# Side-chain swaps in a minibinder against a Nocardia recombinase-domain protein

The target was a Nocardia protein containing a resolvase/invertase-type recombinase catalytic domain. The site comprised its N-terminal loop, a helix with the loop following it, and a strand-and-loop region nearer the C terminus, which together offered both nonpolar and charged side chains. The binder was a helical protein of 91 residues. All structures and binding effects described here were computed, and none was measured experimentally.

Target sequence: MTLKPIAVGYLRRDIAGVAQPWNETQIRSLARRLGYNLAKTVVFGASTAHPVPELIEAARRAKADAVIVPSVTHFDGNAVPGELTRVVDVVTVSPEETYARWSLNPTRWSDHTPDPT

Starting binder sequence: PSLEELYELFVKYQKSNEALKKIAKEVVKEVFKELARILEEKGYIDEELAKVVLEYLDMLEKGVEKGDKDGKHIALMSLSMIIKIIAEMAQ

In the starting model, binder helix 4 ran past target P5, R33, L34, Y36, D65 and E96 to T98. Helix 3 lay against target M1, L3 and P5, and helix 1 reached target R101 and L104. Each mutant was compared with the parent sequence, meaning the best design at that point. Swaps always refer to the binder.

## 1. E4L

The E4L swap in helix 1 was disfavored by the calculation. The glutamate had made no steady contact, whereas the leucine packed against target W102. Binder S80 and I83 also met W102, and binder Y7 gained contact with target A100. Leucine is a reasonable partner for a tryptophan ring, so the contacts did not explain the setback. Added nonpolar packing was not enough to improve the prediction.

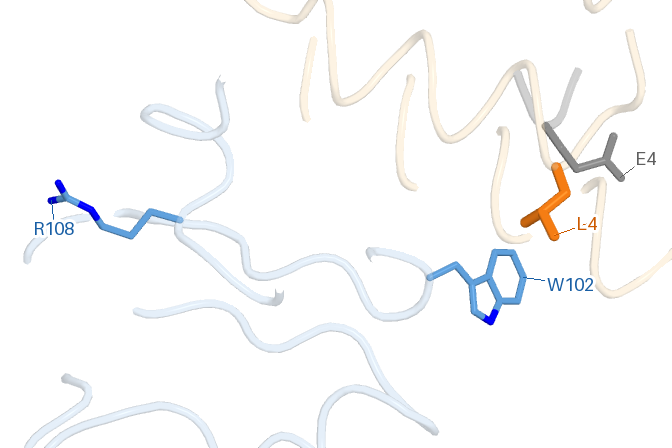
E4L near target W102 and R108, with the old side chain in gray, the new one in orange and target residues in blue. Dashes in these pictures mark polar contacts in a single prediction; a bond that most other predictions lack is treated as absent in the text.

## 2. E4V, L49M, E55D

Combining E4V in helix 1 with L49M and E55D in helix 3 was predicted to be highly damaging. The mutant could not be placed reliably on the target. In the parent sequence, E4 had no stable partner, L49 grazed target L3, and E55 rested against target M1. These modest contacts gave little reason for so large a loss, and no single swap could be blamed.

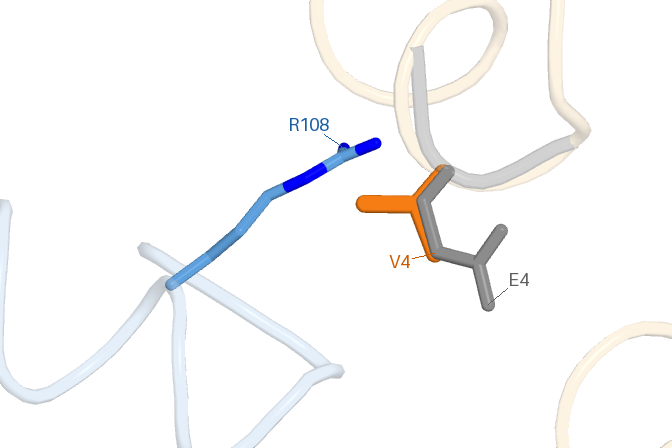
E4V near target R108, with the mutant superimposed on the earlier design's pose.

## 3. Y7K

A lysine in place of Y7, in helix 1, was predicted to be harmful. The tyrosine had hydrogen-bonded to the backbone of target R101 and packed against target L104. Lysine kept neither interaction and brought its positive charge close to that of R101. The likely cost was the loss of both contacts, with nothing gained to offset the nearby like charge.

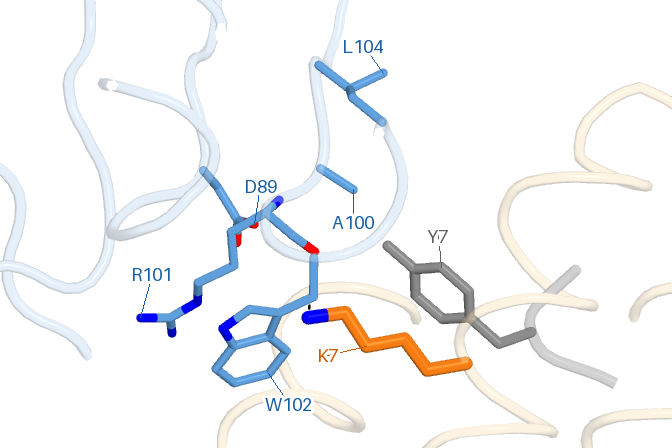
Y7K among target D89, A100, R101, W102 and L104.

## 4. H73I

The calculation strongly disfavored H73I in helix 4. The histidine had packed against target L34, Y36 and T98 while hydrogen-bonding to the latter two, and with isoleucine no dependable binding mode was found. An imidazole ring combines a flat packing surface with nitrogens that can donate and accept hydrogen bonds. Isoleucine offers only branched hydrocarbon, so this part of the target probably needed the ring's shape, its polarity or both.

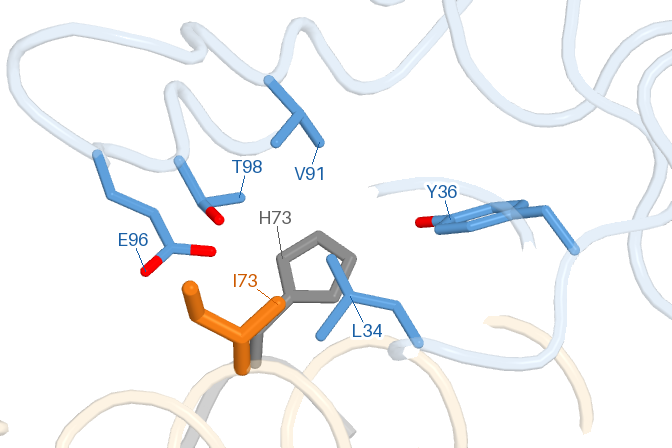
H73I with target L34, Y36, V91, E96 and T98.

## 5. I74V

I74V, at the next position in helix 4, was predicted to be neutral. Both side chains packed against target L34. Valine is one carbon smaller than isoleucine but shares its branched, nonpolar character, which apparently sufficed for this contact. The parent sequence was retained.

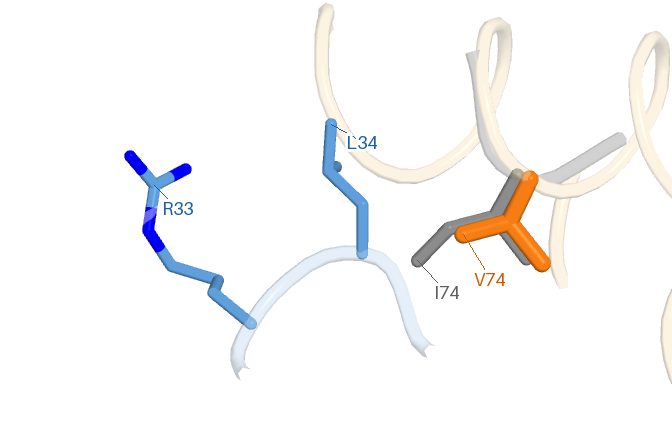
I74V beside target R33 and L34.

## 6. E5Q, Y56L, I85K

The mutant carrying E5Q, Y56L and I85K was strongly disfavored by the calculation, and its position on the target was uncertain. E5, in helix 1, had been free of steady contacts. Y56, in helix 3, had packed against target M1 and P5 and hydrogen-bonded to the backbone of target L3, while I85 in helix 4 had packed against L3.

A leucine side chain cannot form that hydrogen bond, and lysine introduces a charge where a nonpolar contact had been. Either could have loosened the hold on the target's N-terminal loop, but their effects were not separated.

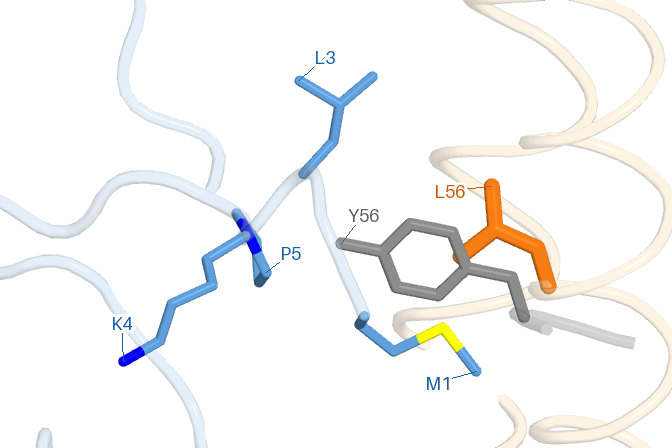
Y56L alongside target M1, L3, K4 and P5.

## 7. E55W, H73V, M81Y

Together, E55W, H73V and M81Y were predicted to be severely deleterious. No convincing complex emerged. Bulky aromatic rings replaced binder E55 and M81, which had packed against target M1 and P5, respectively, and valine removed the histidine's capacity to hydrogen-bond to target Y36 and T98. Given the result for H73I, losing the histidine may have been sufficient, although crowding by the new rings could have contributed.

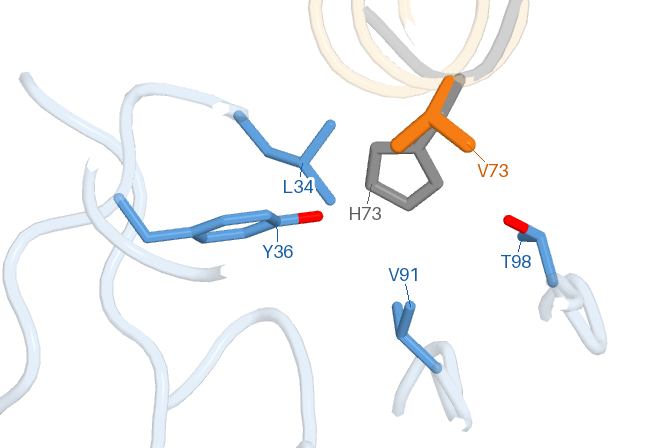
H73V near target L34, Y36, V91 and T98, with the mutant overlaid on the earlier design's pose.

## 8. Y7W, H73F, S80E

The swaps Y7W, H73F and S80E were predicted to be very harmful as a set. Again the binder had no reliable placement. Phenylalanine kept a flat ring at position 73 but lacked polar atoms to engage target Y36 and T98, consistent with a need for those hydrogen bonds. However, tryptophan also replaced the tyrosine bonded to the backbone of target R101, and glutamate replaced a helix 4 serine that had only brushed R101. The mutant was therefore not a clean test of the ring.

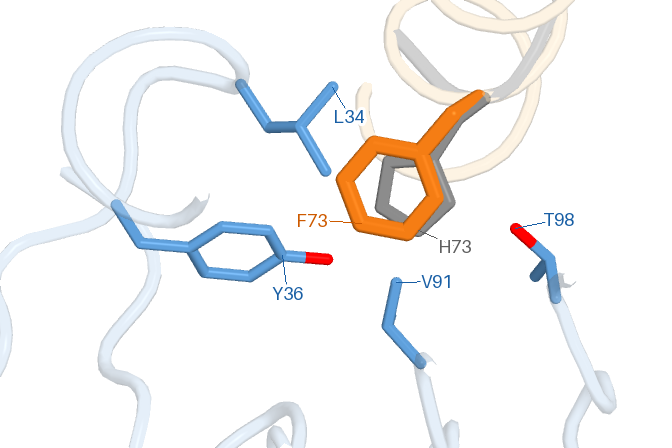
H73F near target L34, Y36, V91 and T98, shown with the mutant placed on the earlier design's pose.

## 9. Y7S, E8D, M77Q

Introducing Y7S, E8D and M77Q was predicted to be highly damaging, and left the binding mode unresolved. Serine was probably too short to reproduce the contacts of Y7 with target R101 and L104. Glutamine put a polar amide where M77, in helix 4, had packed against target P5 and Y36. E8 had made only marginal contact with target W102, so the other swaps were the likelier causes, though none was isolated.

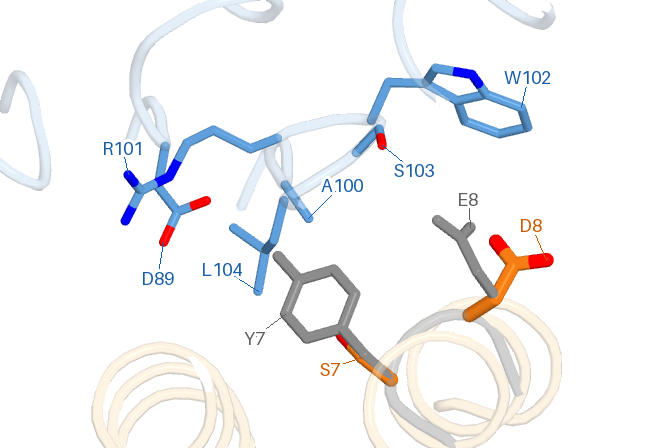
E8D and Y7S near target D89 and A100 to L104, with the mutant superimposed on the earlier design's pose.

## 10. E8K

The charge reversal E8K in helix 1 was strongly favored by the calculation. The glutamate had grazed target W102, and the lysine made no steady contact at all. Elsewhere, binder E4 gained packing against target W109. A change in overall charge or in the seating of helix 1 may have helped, but the contacts did not account for the size of the gain. This mutant became the parent sequence.

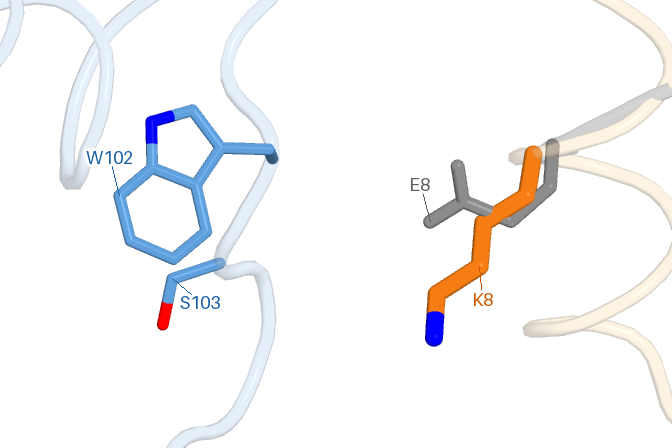
E8K near target W102 and S103.

## 11. E4L, Y7R, L9A

E4L, Y7R and L9A, all in helix 1, were jointly predicted to be beneficial. R7 preserved the tyrosine's hydrogen bond to the backbone of target R101 and its packing against target L104, and added a salt bridge with target D89. L4 gave up the glutamate's salt bridge with target R108 and packing against W109, making only light contact with L104. Position 9 had no steady contact before or after.

Arginine sat near the positive charge of R101, as lysine had in mutant 3, but its longer reach and broad guanidinium group may have allowed compensating interactions. It was a plausible source of the gain, although not tested alone. All three swaps were carried forward, including E4L, which had been disfavored by itself in the starting design.

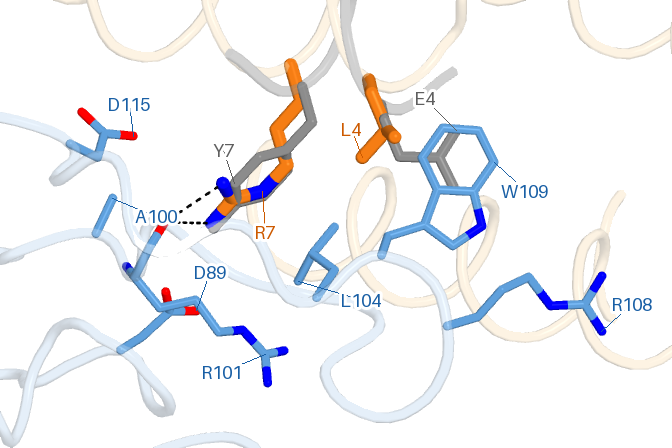
Y7R and E4L with target D89, A100, R101, L104, R108, W109 and D115.

## 12. M77R

M77R in helix 4 was predicted to be strongly deleterious. The arginine still packed against target P5 and Y36 and even added a hydrogen bond to the backbone of target L34, while binder K69 lost its packing against target E96. Placing a charged group against a largely nonpolar patch probably cost more in lost hydration than the new bond repaid. A preference for a nonpolar residue here would also fit mutant 9, which contained M77Q.

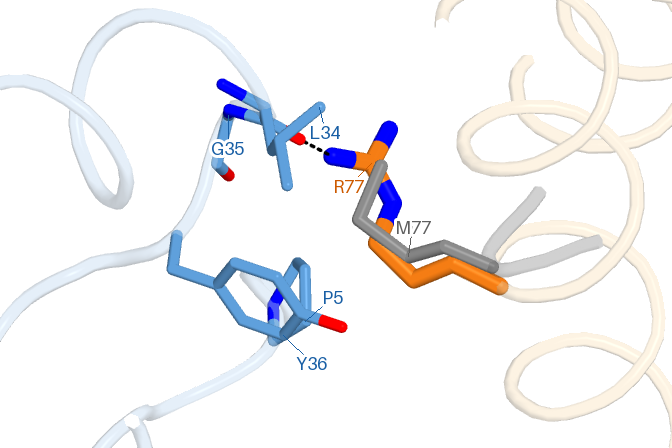
M77R against target P5, L34, G35 and Y36.

## 13. R7V, D70N, Q91N

The calculation strongly disfavored the combination of R7V, D70N and Q91N. V7 packed against target S103 in place of the arginine's contacts with D89, R101 and L104. In helix 4, N70 exchanged the aspartate's salt bridge with target R33 for a hydrogen bond and no longer packed against target L34. Position 91, in a loop, stayed out of the interface.

The binder shifted, so that its L4 met target W102 and its L76 met target T98 and A100. Binder V11 lost target A100, E55 lost M1, and K69 lost its salt bridge with E97. The new packing apparently could not replace the lost charge pairs.

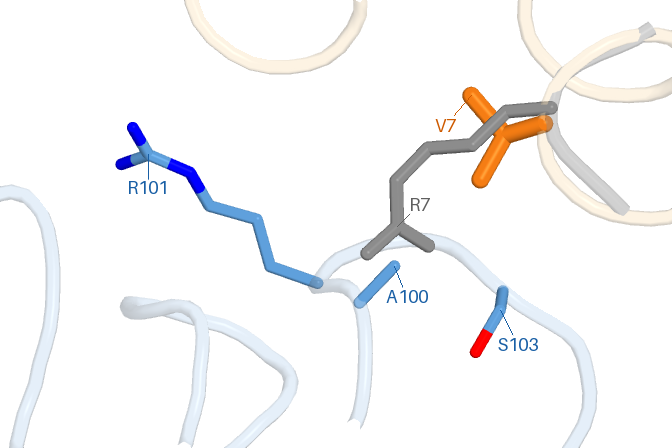
R7V near target A100, R101 and S103, with the old binder overlaid on the new pose.

## 14. E55R, K69M, L76I

Swapping in E55R, K69M and L76I was predicted to be very harmful. K69, in helix 4, had formed a salt bridge with target E97, packed against target E96 and hydrogen-bonded to its backbone. Methionine, similar in length but uncharged, only skimmed these glutamates. I76 kept a faint contact with target A100 but not with T98. The binder moved, and its R55, Y56 and M59 were left without packing against target M1. Removing a positive charge from an acidic patch was a plausible cause, though not an isolated one.

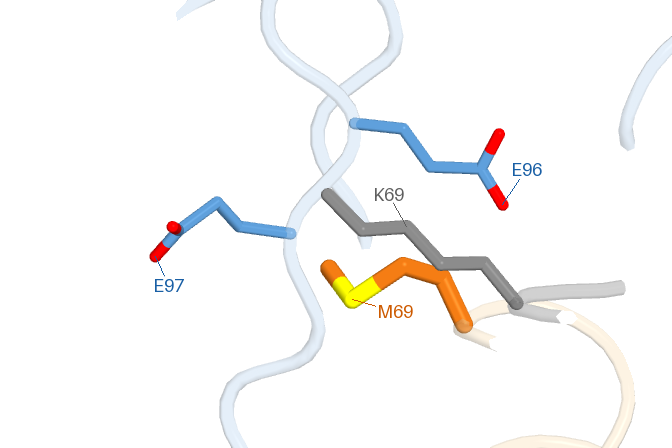
K69M beside target E96 and E97.

## 15. R7Y, D58S, D70E

The set R7Y, D58S and D70E was predicted to be severely damaging. The restored tyrosine kept the contacts with target R101 and L104 but could not form the salt bridge with target D89. E70 reproduced the aspartate's contacts with target R33 and L34, and position 58 in helix 3 had no steady partner in either form. Binder A87 gained packing against target W109, while binder K69 lost packing against target E96. The missing salt bridge was the most evident chemical loss, supporting a role for R7 without proving it.

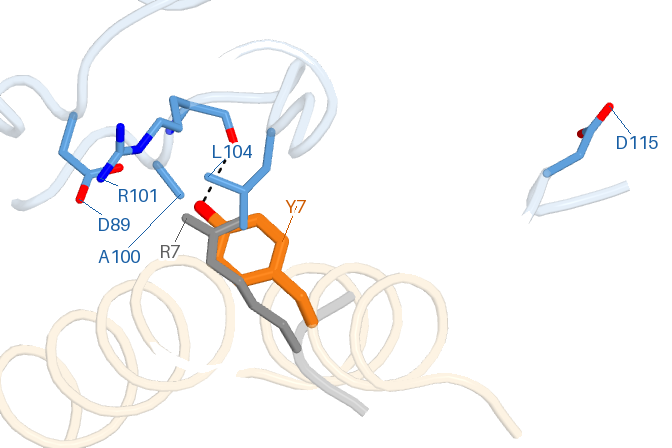
R7Y among target D89, A100, R101, L104 and D115.

## 16. K8E, A50K, D70E

K8E, A50K and D70E together were predicted to be tolerated, with no clear change. Positions 8 and 50 made no steady contacts before or after. E70 kept the salt bridge with target R33 and packing against L34, and now also packed against target E96, a contact binder K69 lost.

The tolerance of D70E here suggested that it was not the main problem in mutant 15. Notably, undoing E8K carried no net penalty in this setting. The lysine at position 50 in helix 3 may have compensated, or the benefit of K8 may have depended on the surrounding sequence. The parent sequence was unchanged.

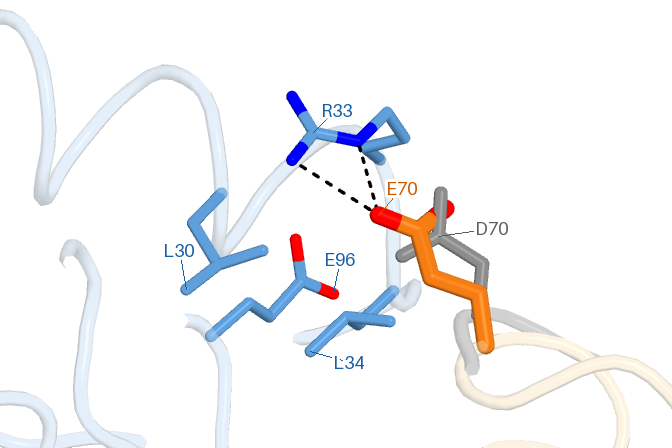
D70E with target L30, R33, L34 and E96.

## 17. V52I, Y56M, D70N

The mutant with V52I, Y56M and D70N was strongly disfavored by the calculation. It yielded no trustworthy arrangement on the target. Isoleucine enlarged a helix 3 residue that had packed against target L3, methionine removed the hydroxyl available to the L3 backbone, and asparagine neutralized the partner of target R33. Positions 56 and 70 had also lost their hydroxyl and charge in mutants 6 and 13, respectively, making both plausible contributors.

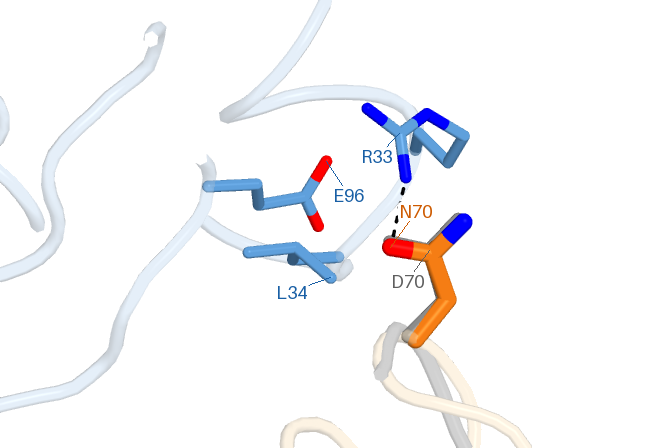
D70N near target R33, L34 and E96.

## 18. E55I

E55I in helix 3 was predicted to be advantageous. The glutamate had packed against target M1, whereas the isoleucine made no steady contact, and binder Y56 and M59 also lost their packing against M1. The contacts did not explain the gain, but it suggested that holding the target's first residue was dispensable. Aspartate, tryptophan and arginine at this position had appeared only alongside other swaps, so no general preference could be drawn. E55I was retained.

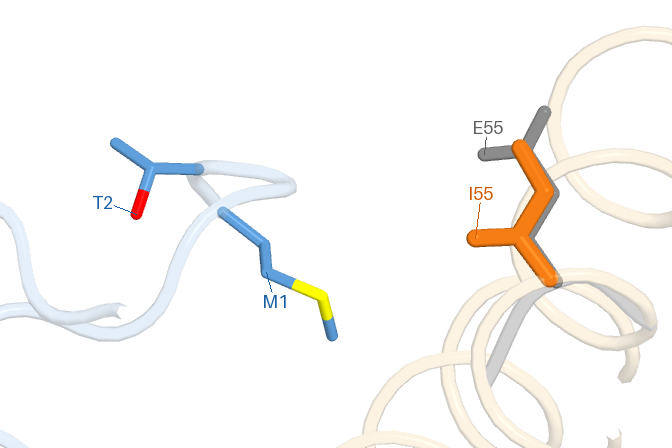
E55I near target M1 and T2.

## The resulting design

Mutant 18 was the best design overall. It carried E4L, Y7R, E8K, L9A and E55I, had a confidently modelled interface, and was strongly favored over the start by the calculation.

Final binder sequence: PSLLELRKAFVKYQKSNEALKKIAKEVVKEVFKELARILEEKGYIDEELAKVVLIYLDMLEKGVEKGDKDGKHIALMSLSMIIKIIAEMAQ

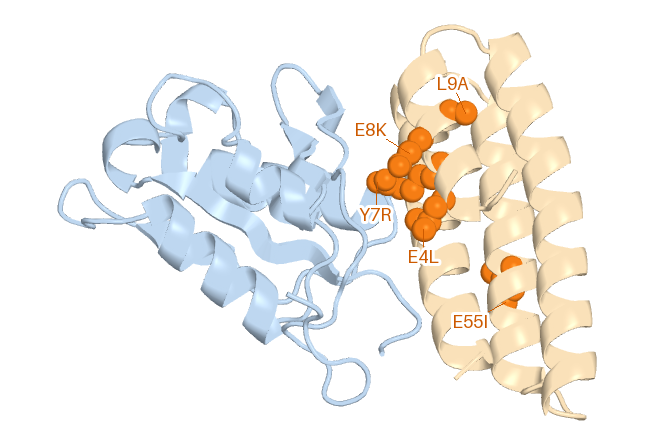
The final complex, with the target in pale blue, the binder in pale orange and side chains that differ from the start as orange spheres.

## What the predictions favored at this site

Helix 4, unchanged from the start, carried much of the modelled interface. The clearest preferences, from single swaps, were for histidine at binder position 73, packing and hydrogen-bonding against target Y36 and T98, and for nonpolar methionine at position 77, against target P5 and Y36. Either isoleucine or valine suited position 74, against target L34.

Combined swaps pointed, less firmly, to complementary charges: arginine at binder position 7 for target D89, lysine at 69 for target E97, and aspartate or glutamate at 70 for target R33. They also supported keeping binder Y56 bonded to the backbone of target L3. In the final model, binder L49, V52 and I85 packed against target L3, M81 against P5, and V11 against A100. Binder L4, R7, S80 and I83 surrounded target L104, and binder K84 paired with target D65.

The predictions argued against a purely nonpolar side chain at position 73, arginine at 77, lysine at 7, and probably the neutralization of positions 69 and 70. Extra contacts were no guarantee of improvement, and the favored single swaps, E8K and E55I, both introduced side chains that made no steady contact with the target.